Client: What chemical problem does this site pose?

Consultant: The target, a bacterial GTP-binding protein, offers a mostly helical surface crowded with acids, bases and histidines. A binder must replace the water around those groups without pushing like charges together. Every structure and outcome here is a computer prediction, not a measurement.

Client: The target sequence is: MTLEKHDLVHEFPEYRERIHTLKTQDAHFARLFAEYHELDHEIRRVEQELETPSDAVVEQLKQRRVRLKDELYRLLQAA

The starting antibody Fv, numbered sequentially along each chain, is: VH: EVQLVESGGGLVQPGGSLRLSCAASGFTLDSGAIHWVRQAPGKGLEWVAYISLLTGLKYYADSVKGRFTISADTSKNTAYLQMNSLRAEDTAVYYCARAEPLFDPSGDYYFAMAYWGQGTLVTVSS VL: DIQMTQSPSSLSASVGDRVTITCRASQSVGNDLAWYQQKPGKAPKLLIYSASSLYSGVPSRFSGSRSGTDFTLTISSLQPEDFATYYCQQDDSLPLTFGQGTKVEIK

Here is the predicted structure of the unmutated complex.
């Protein structure tokens, strides 16, 4: 994929070590971490395709990505 | 342990229909992607379709668009491939495979099909 | 569609040999490339993802590398269980495409 990835380590480089720790030790964090990156991948896929879903569906996916990012950030801050 | 078991293959005449099942165990079909990949006898691998379990979005190879439909039923933890208007060139072993994000040491992510079923044979012949 | 061209289509080698298989993409796929191993009658198994990252449980004698649109799978010292067919696969663009395979046989 040619579009820039929004992987969590690049979004929060100051938390690189804590991301690794939580990903390996906290099942809740690990699940949200995987979901966030899967969602980012699917948004990039949709934006590259000529037969895209409706704009409303794409916007809902992007809003969901923001909500996941915010929750992951709260978990990083609390650790 | 993660397992995928395909079923529903068999012999069918051209123009016929068949539904393949991909039963998952060891994980819930609520995230990741399920792919169908086929392999004609003595030939290489060909991607057929995938469904994102997170978004429900579906994608198909041009050779099967309009004829095949991928779906998933979370209550049965099973994905499906409905194959209509079958042709001789659809003859293959059909694998289901699960893709999920994998992470490299830099923290970047990539998708690859890490889990595969055993395959089910579909033969389209008169 | 992105065409993945593997070479050679087959090779013969002895246990202990260094084996190199190449895969060329018809256009840039970045690092969105995986390598799979398949034995007769079995499903493929993931070896390498992201061009060079070793999947969990895969022996360290397997390695992958990239130079532009050229990708290489290397087996540093071939073992009896490594006789199989190897496929590259790109995940950059739909349709997802595999190379045509490289069969590694006993010499």
């Amino acid at each position: 994929m040619t579009l820039e990835k929004h992987d969590l380590v690049h979004e929060f480089p100051e938390y690189r070590e804590r991301i690794h720790t939580l990903k390996t030790q906290d099942a809740h964090f690990a699940r949200l971490f995987a979901e966030y990156h899967e969602l980012d991948h699917e948004i990039r896929r949709v934006e590259q395709e000529l037969e895209t879903p409706s704009d409303a569906v794409v916007e809902q996916l992007k809003q969901r990505r923001v909500r996941l990012k915010d929750e992951l950030y709260r978990l990083l801050q609390a650790a | 342990e993660v397992q995928l078991v395909e079923s529903g293959g068999g012999l069918v005449q051209p123009g016929g229909s068949l539904r393949l099942s991909c039963a998952a165990s060891g994980f819930t079909l609520d995230s990741g992607a399920i792919h169908w990949v086929r392999q004609a006898p003595g030939k290489g691998l060909e991607w057929v379709a995938y469904i994102s379990l997170l978004t429900g979005l579906k994608y198909y190879a041009d050779s099967v668009k309009g004829r095949f439909t991928i779906s998933a039923d979370t209550s049965k933890n099973t994905a499906y491939l409905q194959m209509n208007s079958l042709r001789a060139e659809d003859t293959a072993v059909y694998y289901c495979a699960r893709a999920e994000p994998l992470f490299d040491p830099s923290g970047d992510y990539y998708f690859a099909m890490a889990y595969w079923g055993q395959g089910t044979l579909v033969t389209v012949s008169s | 569609d992105i065409q993945m061209t593997q070479s050679p289509s087959s090779l013969s080698a002895s246990v202990g040999d260094r084996v190199t298989i190449t895969c060329r993409a018809s256009q840039s796929v970045g690092n969105d490339l995986a390598w799979y191993q398949q034995k007769p009658g079995k499903a493929p198994k993931l070896l390498i993802y992201s061009a060079s990252s070793l999947y969990s449980g895969v022996p360290s004698r397997f390695s992958g590398s990239r130079s532009g649109t050229d990708f290489t799978l290397t087996i540093s010292s071939l073992q009896p269980e490594d006789f199989a067919t190897y496929y590259c696969q790109q995940d950059d663009s739909l349709p997802l495409t595999f190379g045509q395979g490289t069969k590694v046989e006993i010499k």

In the first round, is binding lost with heavy-chain G32R, L54N, G107P and Y109S?

Consultant: Yes, predicted binding declines sharply, so the parent sequence, our best so far, stays. Heavy-chain Y109 in CDR-H3 lies against target K5, D7, H37, D40 and H41, hydrogen-bonding to D40; serine holds none of these. The new arginine pairs with target E38 and the asparagine bonds to target R64, but the proline finds no partner and the pose shifts.

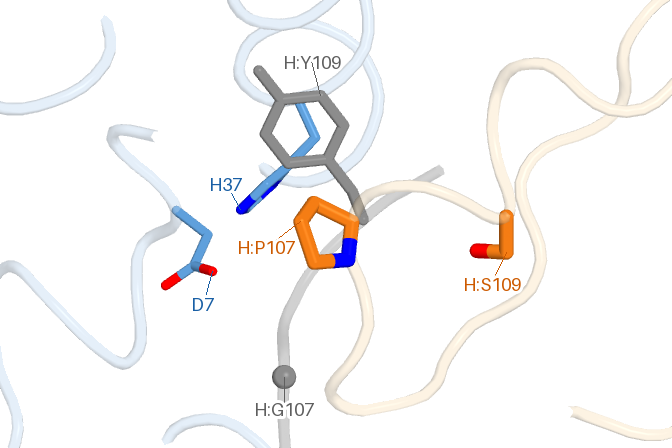
Heavy-chain Y109S and G107P near target D7 and H37, with the old binder overlaid on the new pose, old side chains gray, new ones orange and target residues blue. Dashes in these pictures mark polar contacts in a single prediction; the text counts only contacts that most of the models share.

Client: What's the verdict on heavy-chain F103N and Y109D with light-chain D92V and L94Y?

Consultant: Unfavorable: much weaker predicted binding. The model cannot place this binder reliably, so its contacts are unknown. Removing the rings that cover target F33 and H37 plausibly hurts, as might adding an acid near target D7 and D40.

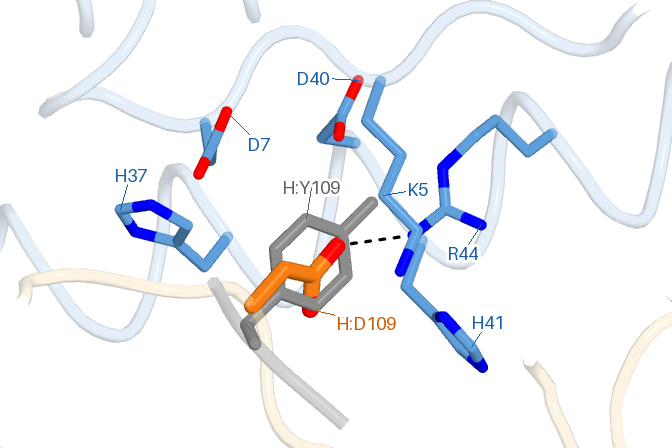
Heavy-chain Y109D with target K5, D7, H37, D40, H41 and R44.

Client: Is the binder worse than the parent sequence after heavy-chain S31H and Y109N with light-chain D92I and L94H?

Consultant: Yes, it is expected to bind far worse. The histidines gain contacts with target E38, R45 and E49, and the isoleucine meets target Q48. But asparagine at heavy-chain 109 reaches only target H37, suggesting that a small polar group cannot replace the broad ring.

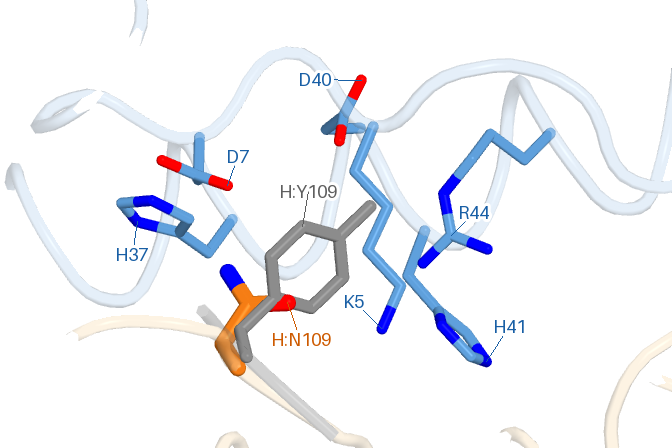
Heavy-chain Y109N with target K5, D7, H37, D40, H41 and R44.

Client: Is binding lost with heavy-chain A33S, L54Q and Y59T plus light-chain L96K?

Consultant: Yes, modelled binding falls steeply. In CDR-H2, glutamine gives up leucine's contact with target E38 and L39, and threonine loses tyrosine's hold on target E42 and R45. The serine engages nothing, while the lysine probably repels nearby target R45.

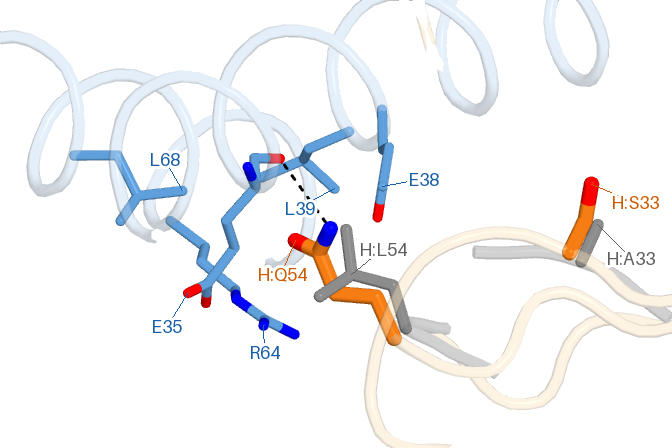
Heavy-chain L54Q and A33S with target E35, E38, L39, R64 and L68.

Client: What's the verdict on heavy-chain F103I and F111L?

Consultant: Unfavorable: weaker predicted binding. Both CDR-H3 positions stay hydrophobic but cover less. Isoleucine keeps target F33 and loses H37; leucine keeps target H41 and loses E38. Flat rings seem to fit this helix face better.

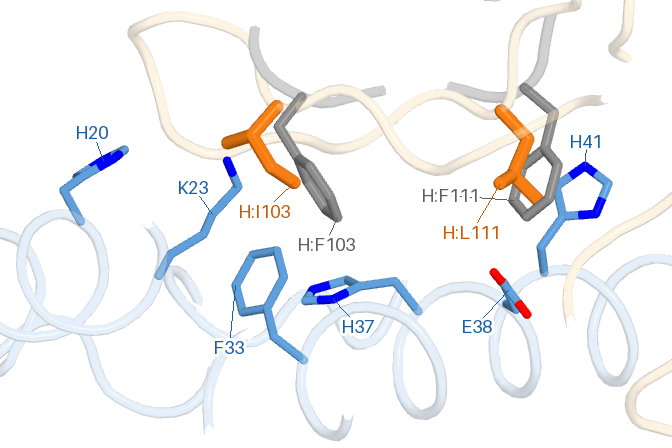
Heavy-chain F103I and F111L with target H20, K23, F33, H37, E38 and H41.

Client: Is the binder worse after heavy-chain Y110P and light-chain L96F?

Consultant: Yes, far worse in the prediction. Phenylalanine gains contact with target R45, but heavy-chain Y50 loses its hydrogen bond to that arginine. Heavy-chain Y110 only grazes target K5, so any cost of proline may come through loop shape.

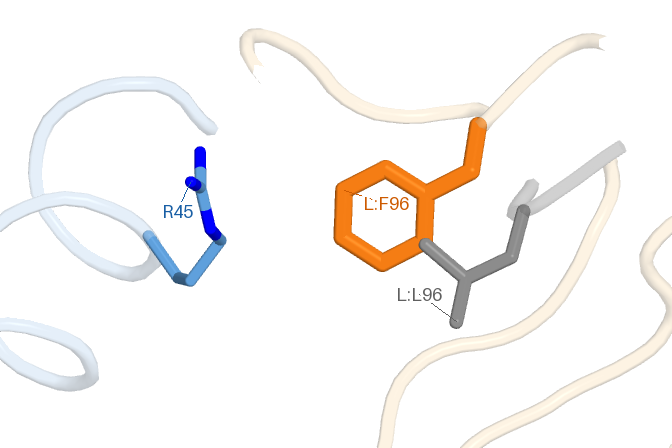
Light-chain L96F with target R45.

Client: Is binding lost with heavy-chain S31L, A33W and G107D plus light-chain S93D?

Consultant: No, a gain is predicted, and this becomes the parent sequence. The heavy-chain positions all start with only glancing contact. In CDR-H1, leucine now meets target E35, and tryptophan spreads over target E38, H41 and E42, hydrogen-bonding to E42. The CDR-H3 aspartate forms a salt bridge with target R16 and a hydrogen bond with H20. Together these apparently outweigh placing the light-chain aspartate near acidic target E49.

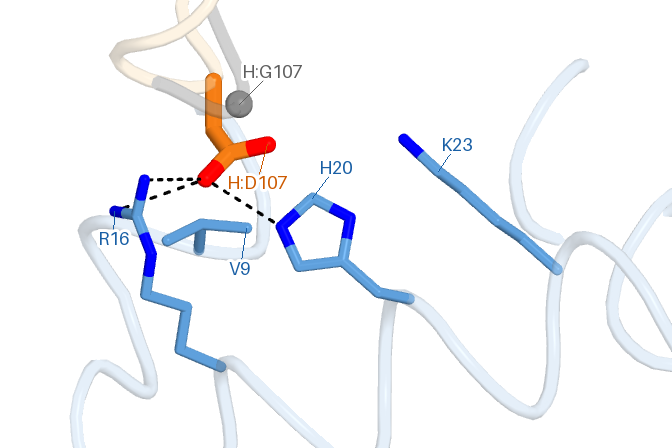
Heavy-chain G107D with target V9, R16, H20 and K23.

Client: What's the verdict on heavy-chain P101L and D108E?

Consultant: Favorable: stronger computed binding, and both swaps carry forward. Leucine preserves proline's contact with target H37. The aspartate sits near target D7, a like charge, whereas the longer glutamate reaches target K5 for a salt bridge. That is the likelier explanation, though neither swap is tested alone.

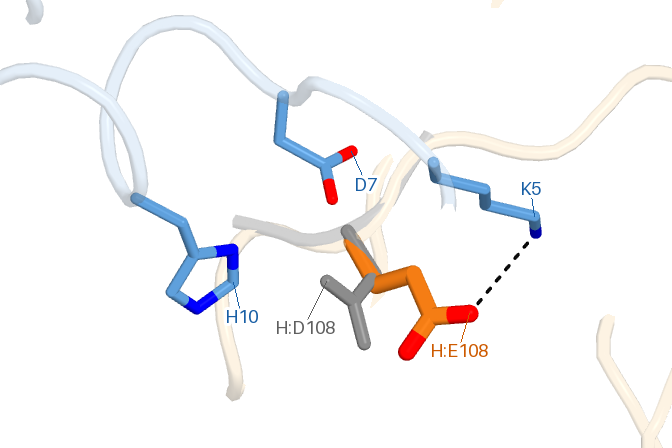
Heavy-chain D108E with target K5, D7 and H10.

Client: Is the binder worse after heavy-chain G32L, E108P and Y110F with light-chain L94I?

Consultant: Yes, it is predicted to bind worse. Proline forfeits the salt bridge to target K5, the clearest local loss. The leucine retains a backbone bond to target E38, the isoleucine still meets target R45 and E49, and the phenylalanine has no lasting contact.

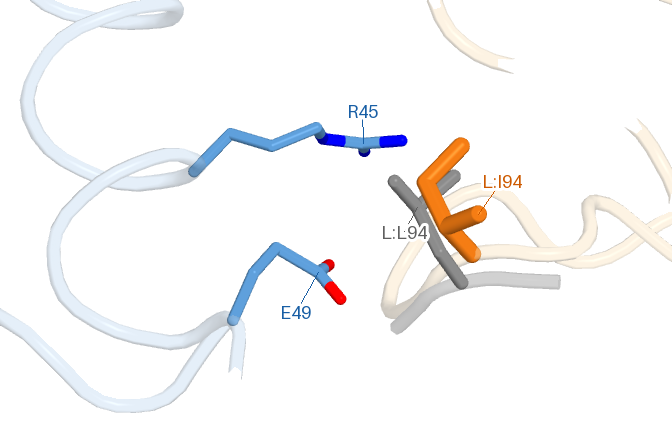
Light-chain L94I with target R45 and E49.

Client: Is binding lost with heavy-chain L31P, Y50N, L57G and D107P?

Consultant: Yes, the predicted decline is large. Each swap sheds something: position 31 loses target R31 and E38, position 50 loses target R45, and position 57 loses target P53. At 107, a backbone bond to target H10 replaces the links to R16 and H20. The losses probably add up.

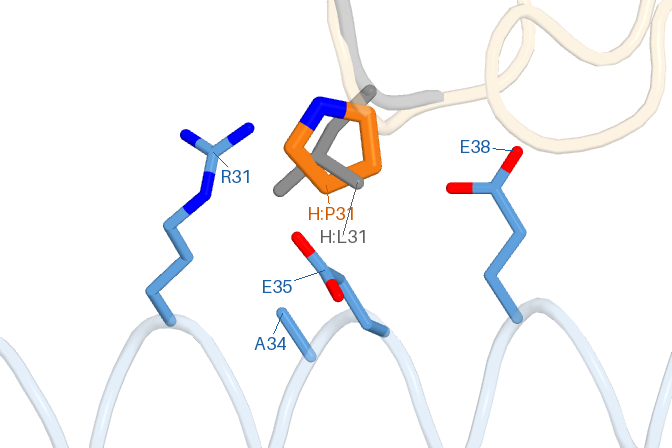
Heavy-chain L31P with target R31, A34, E35 and E38.

Client: What's the verdict on heavy-chain D107Q and light-chain L94Y?

Consultant: Unfavorable: weaker modelled binding. Neutral glutamine still touches target V9 but loses the salt bridge to R16 and the hydrogen bond to H20. Tyrosine meets the same target residues as leucine, R45 and E49, so the missing charge is the stronger suspect.

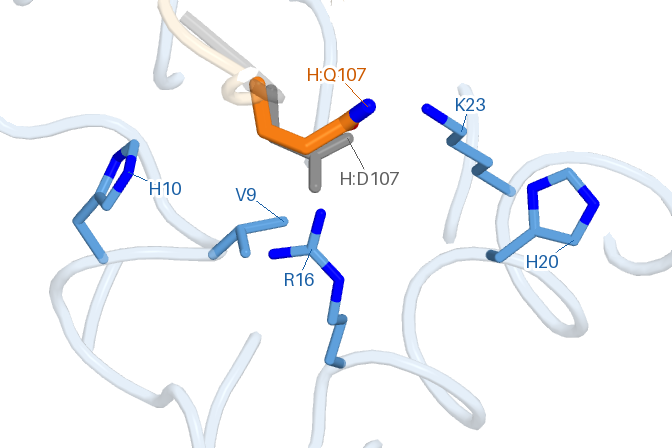
Heavy-chain D107Q with target V9, H10, R16, H20 and K23.

Client: Is the binder worse after heavy-chain D30S, L53K and T55S with light-chain D93T?

Consultant: No, it is expected to bind better, giving a new parent sequence. In CDR-H2, lysine turns an idle position into a salt bridge with target E38, and serine trades contact with target L61 for a hydrogen bond to E42. The light-chain threonine removes an acid from beside target E49. These changes seem to repay the salt bridge lost between heavy-chain D30 and target R31.

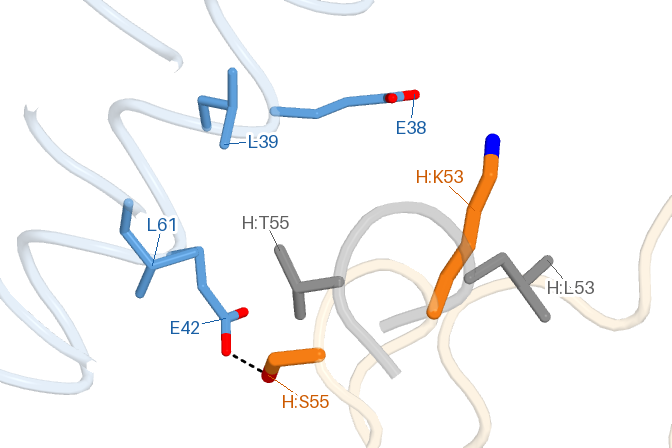
Heavy-chain T55S and L53K with target E38, L39, E42 and L61.

Client: Is binding lost with heavy-chain E108D and light-chain T93S?

Consultant: Yes, computed binding declines. In this parent sequence, the glutamate rests against target D7 and hydrogen-bonds to H10. Aspartate keeps both contacts but brings its charge close to D7, so repulsion is a plausible cause. The light-chain position is peripheral either way.

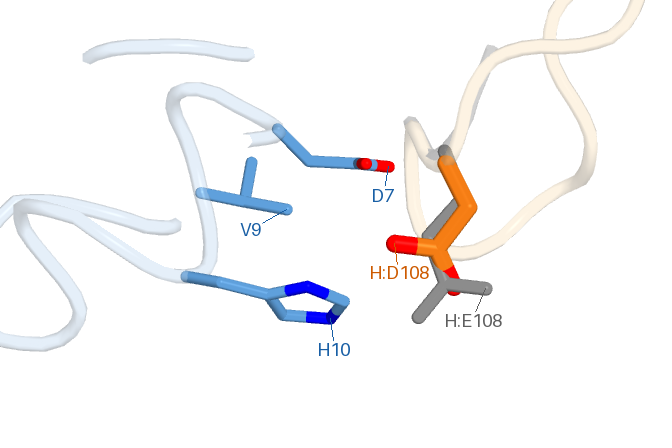
Heavy-chain E108D with target D7, V9 and H10.

Client: What's the verdict on heavy-chain S106K and light-chain D91Y?

Consultant: Indifferent: no real change is predicted, and the parent sequence stays. Both positions keep their backbone hydrogen bonds, to target R16 and R45 respectively, which may explain the tolerance. The CDR-L3 aspartate's salt bridge to target R45 disappears without an evident net cost.

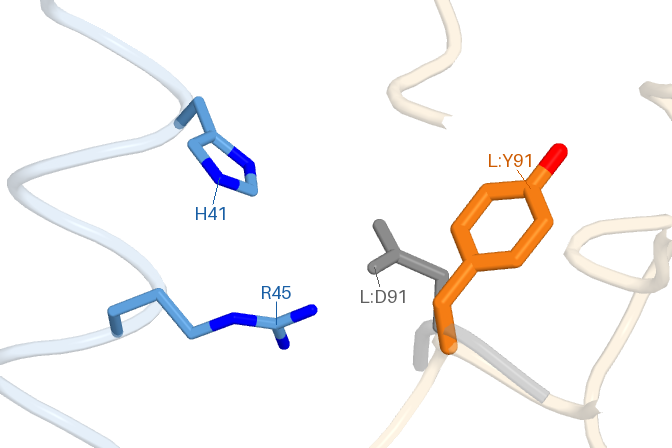
Light-chain D91Y with target H41 and R45.

Client: Is the binder worse after heavy-chain Y109S and Y110F?

Consultant: Yes, predicted binding is weaker. Serine keeps the backbone bonds to target K5 and D7 and adds a hydrogen bond to D7, but abandons H37, D40 and H41. The lost tyrosine at 109 likely matters most, since its neighbor only skims target K5.

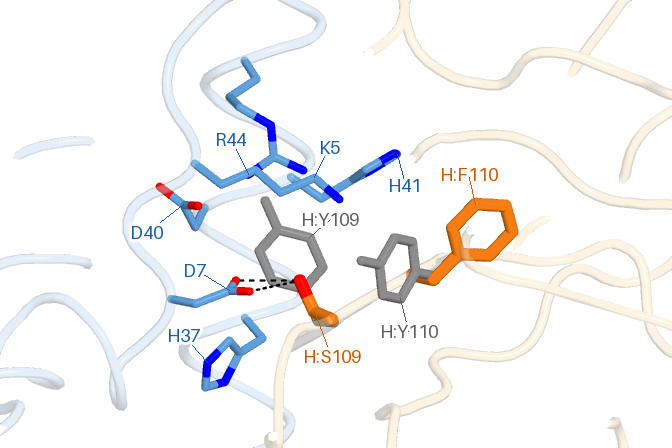
Heavy-chain Y109S and Y110F with target K5, D7, H37, D40, H41 and R44.

Client: Is binding lost with heavy-chain S52Y and Y110N?

Consultant: Yes, a large drop is predicted. Tyrosine touches more of the target, at E38, L39 and E42, but serine's bond to E42 goes. Heavy-chain K53 and S55 also lose their links to target E38 and E42, suggesting crowding. The asparagine changes little in direct contact.

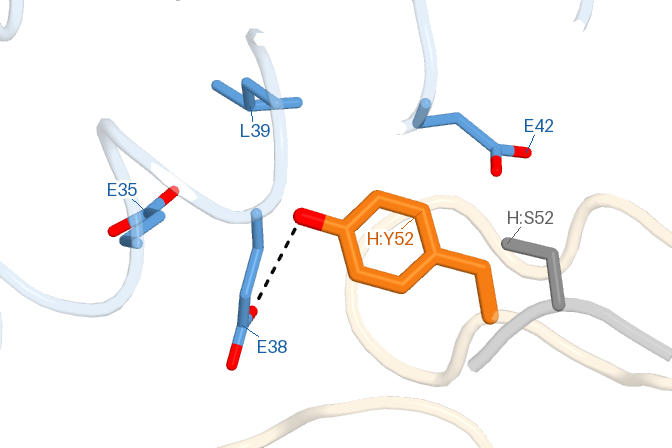
Heavy-chain S52Y with target E35, E38, L39 and E42.

Client: What's the verdict on heavy-chain Y50F, Y59M and D107E with light-chain L96F?

Consultant: Unfavorable: much weaker expected binding. Glutamate preserves the aspartate's current links to target H20 and K23, so the trouble more likely lies around target R45. The light-chain phenylalanine gains contact there, but heavy-chain 50 and 59 largely let go, and light-chain D91 loses its salt bridge.

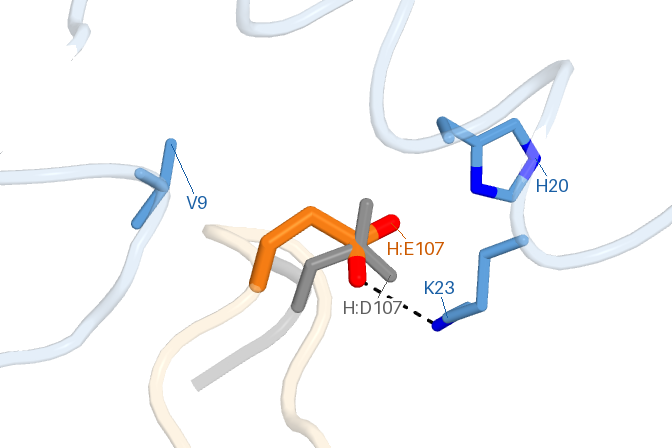
Heavy-chain D107E with target V9, H20 and K23.

Client: Which design is best overall?

Consultant: The parent sequence from round twelve, with a confidently modelled interface and far better predicted binding than the start. It carries heavy-chain D30S, S31L, A33W, L53K, T55S, P101L, G107D and D108E, plus light-chain S93T.

Its sequence is: VH: EVQLVESGGGLVQPGGSLRLSCAASGFTLSLGWIHWVRQAPGKGLEWVAYISKLSGLKYYADSVKGRFTISADTSKNTAYLQMNSLRAEDTAVYYCARAELLFDPSDEYYFAMAYWGQGTLVTVSS VL: DIQMTQSPSSLSASVGDRVTITCRASQSVGNDLAWYQQKPGKAPKLLIYSASSLYSGVPSRFSGSRSGTDFTLTISSLQPEDFATYYCQQDDTLPLTFGQGTKVEIK

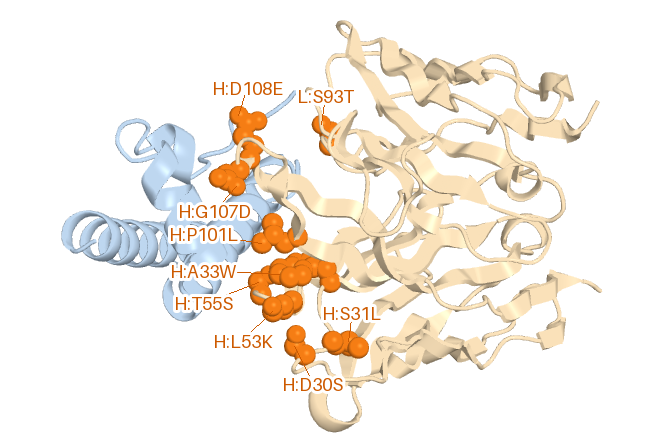
The final complex, with the target pale blue, the binder pale orange and side chains that differ from the start as orange spheres.

Client: So what does this target want from a binder?

Consultant: The predictions favor rings over its central helix: heavy-chain Y109 across target H37, D40 and H41, with heavy-chain F103, F111 and W33 covering the stretch from target F33 to H41. Around these, they favor an acid at heavy-chain 107 toward target R16, H20 and K23, and glutamate over aspartate at 108. In CDR-H2, they favor lysine at 53 for target E38, serines at 52 and 55 for E42, leucine at 54 against L39, and tyrosines at 50 and 59 beside R45.

They argue against shrinking heavy-chain Y109, enlarging heavy-chain S52, putting lysine or phenylalanine at light-chain 96, and bringing acids close to target D7 or E49. Every design that alters heavy-chain Y110 also fares worse, which its own contacts don't explain. Since the swaps always come in groups, each preference remains an inference.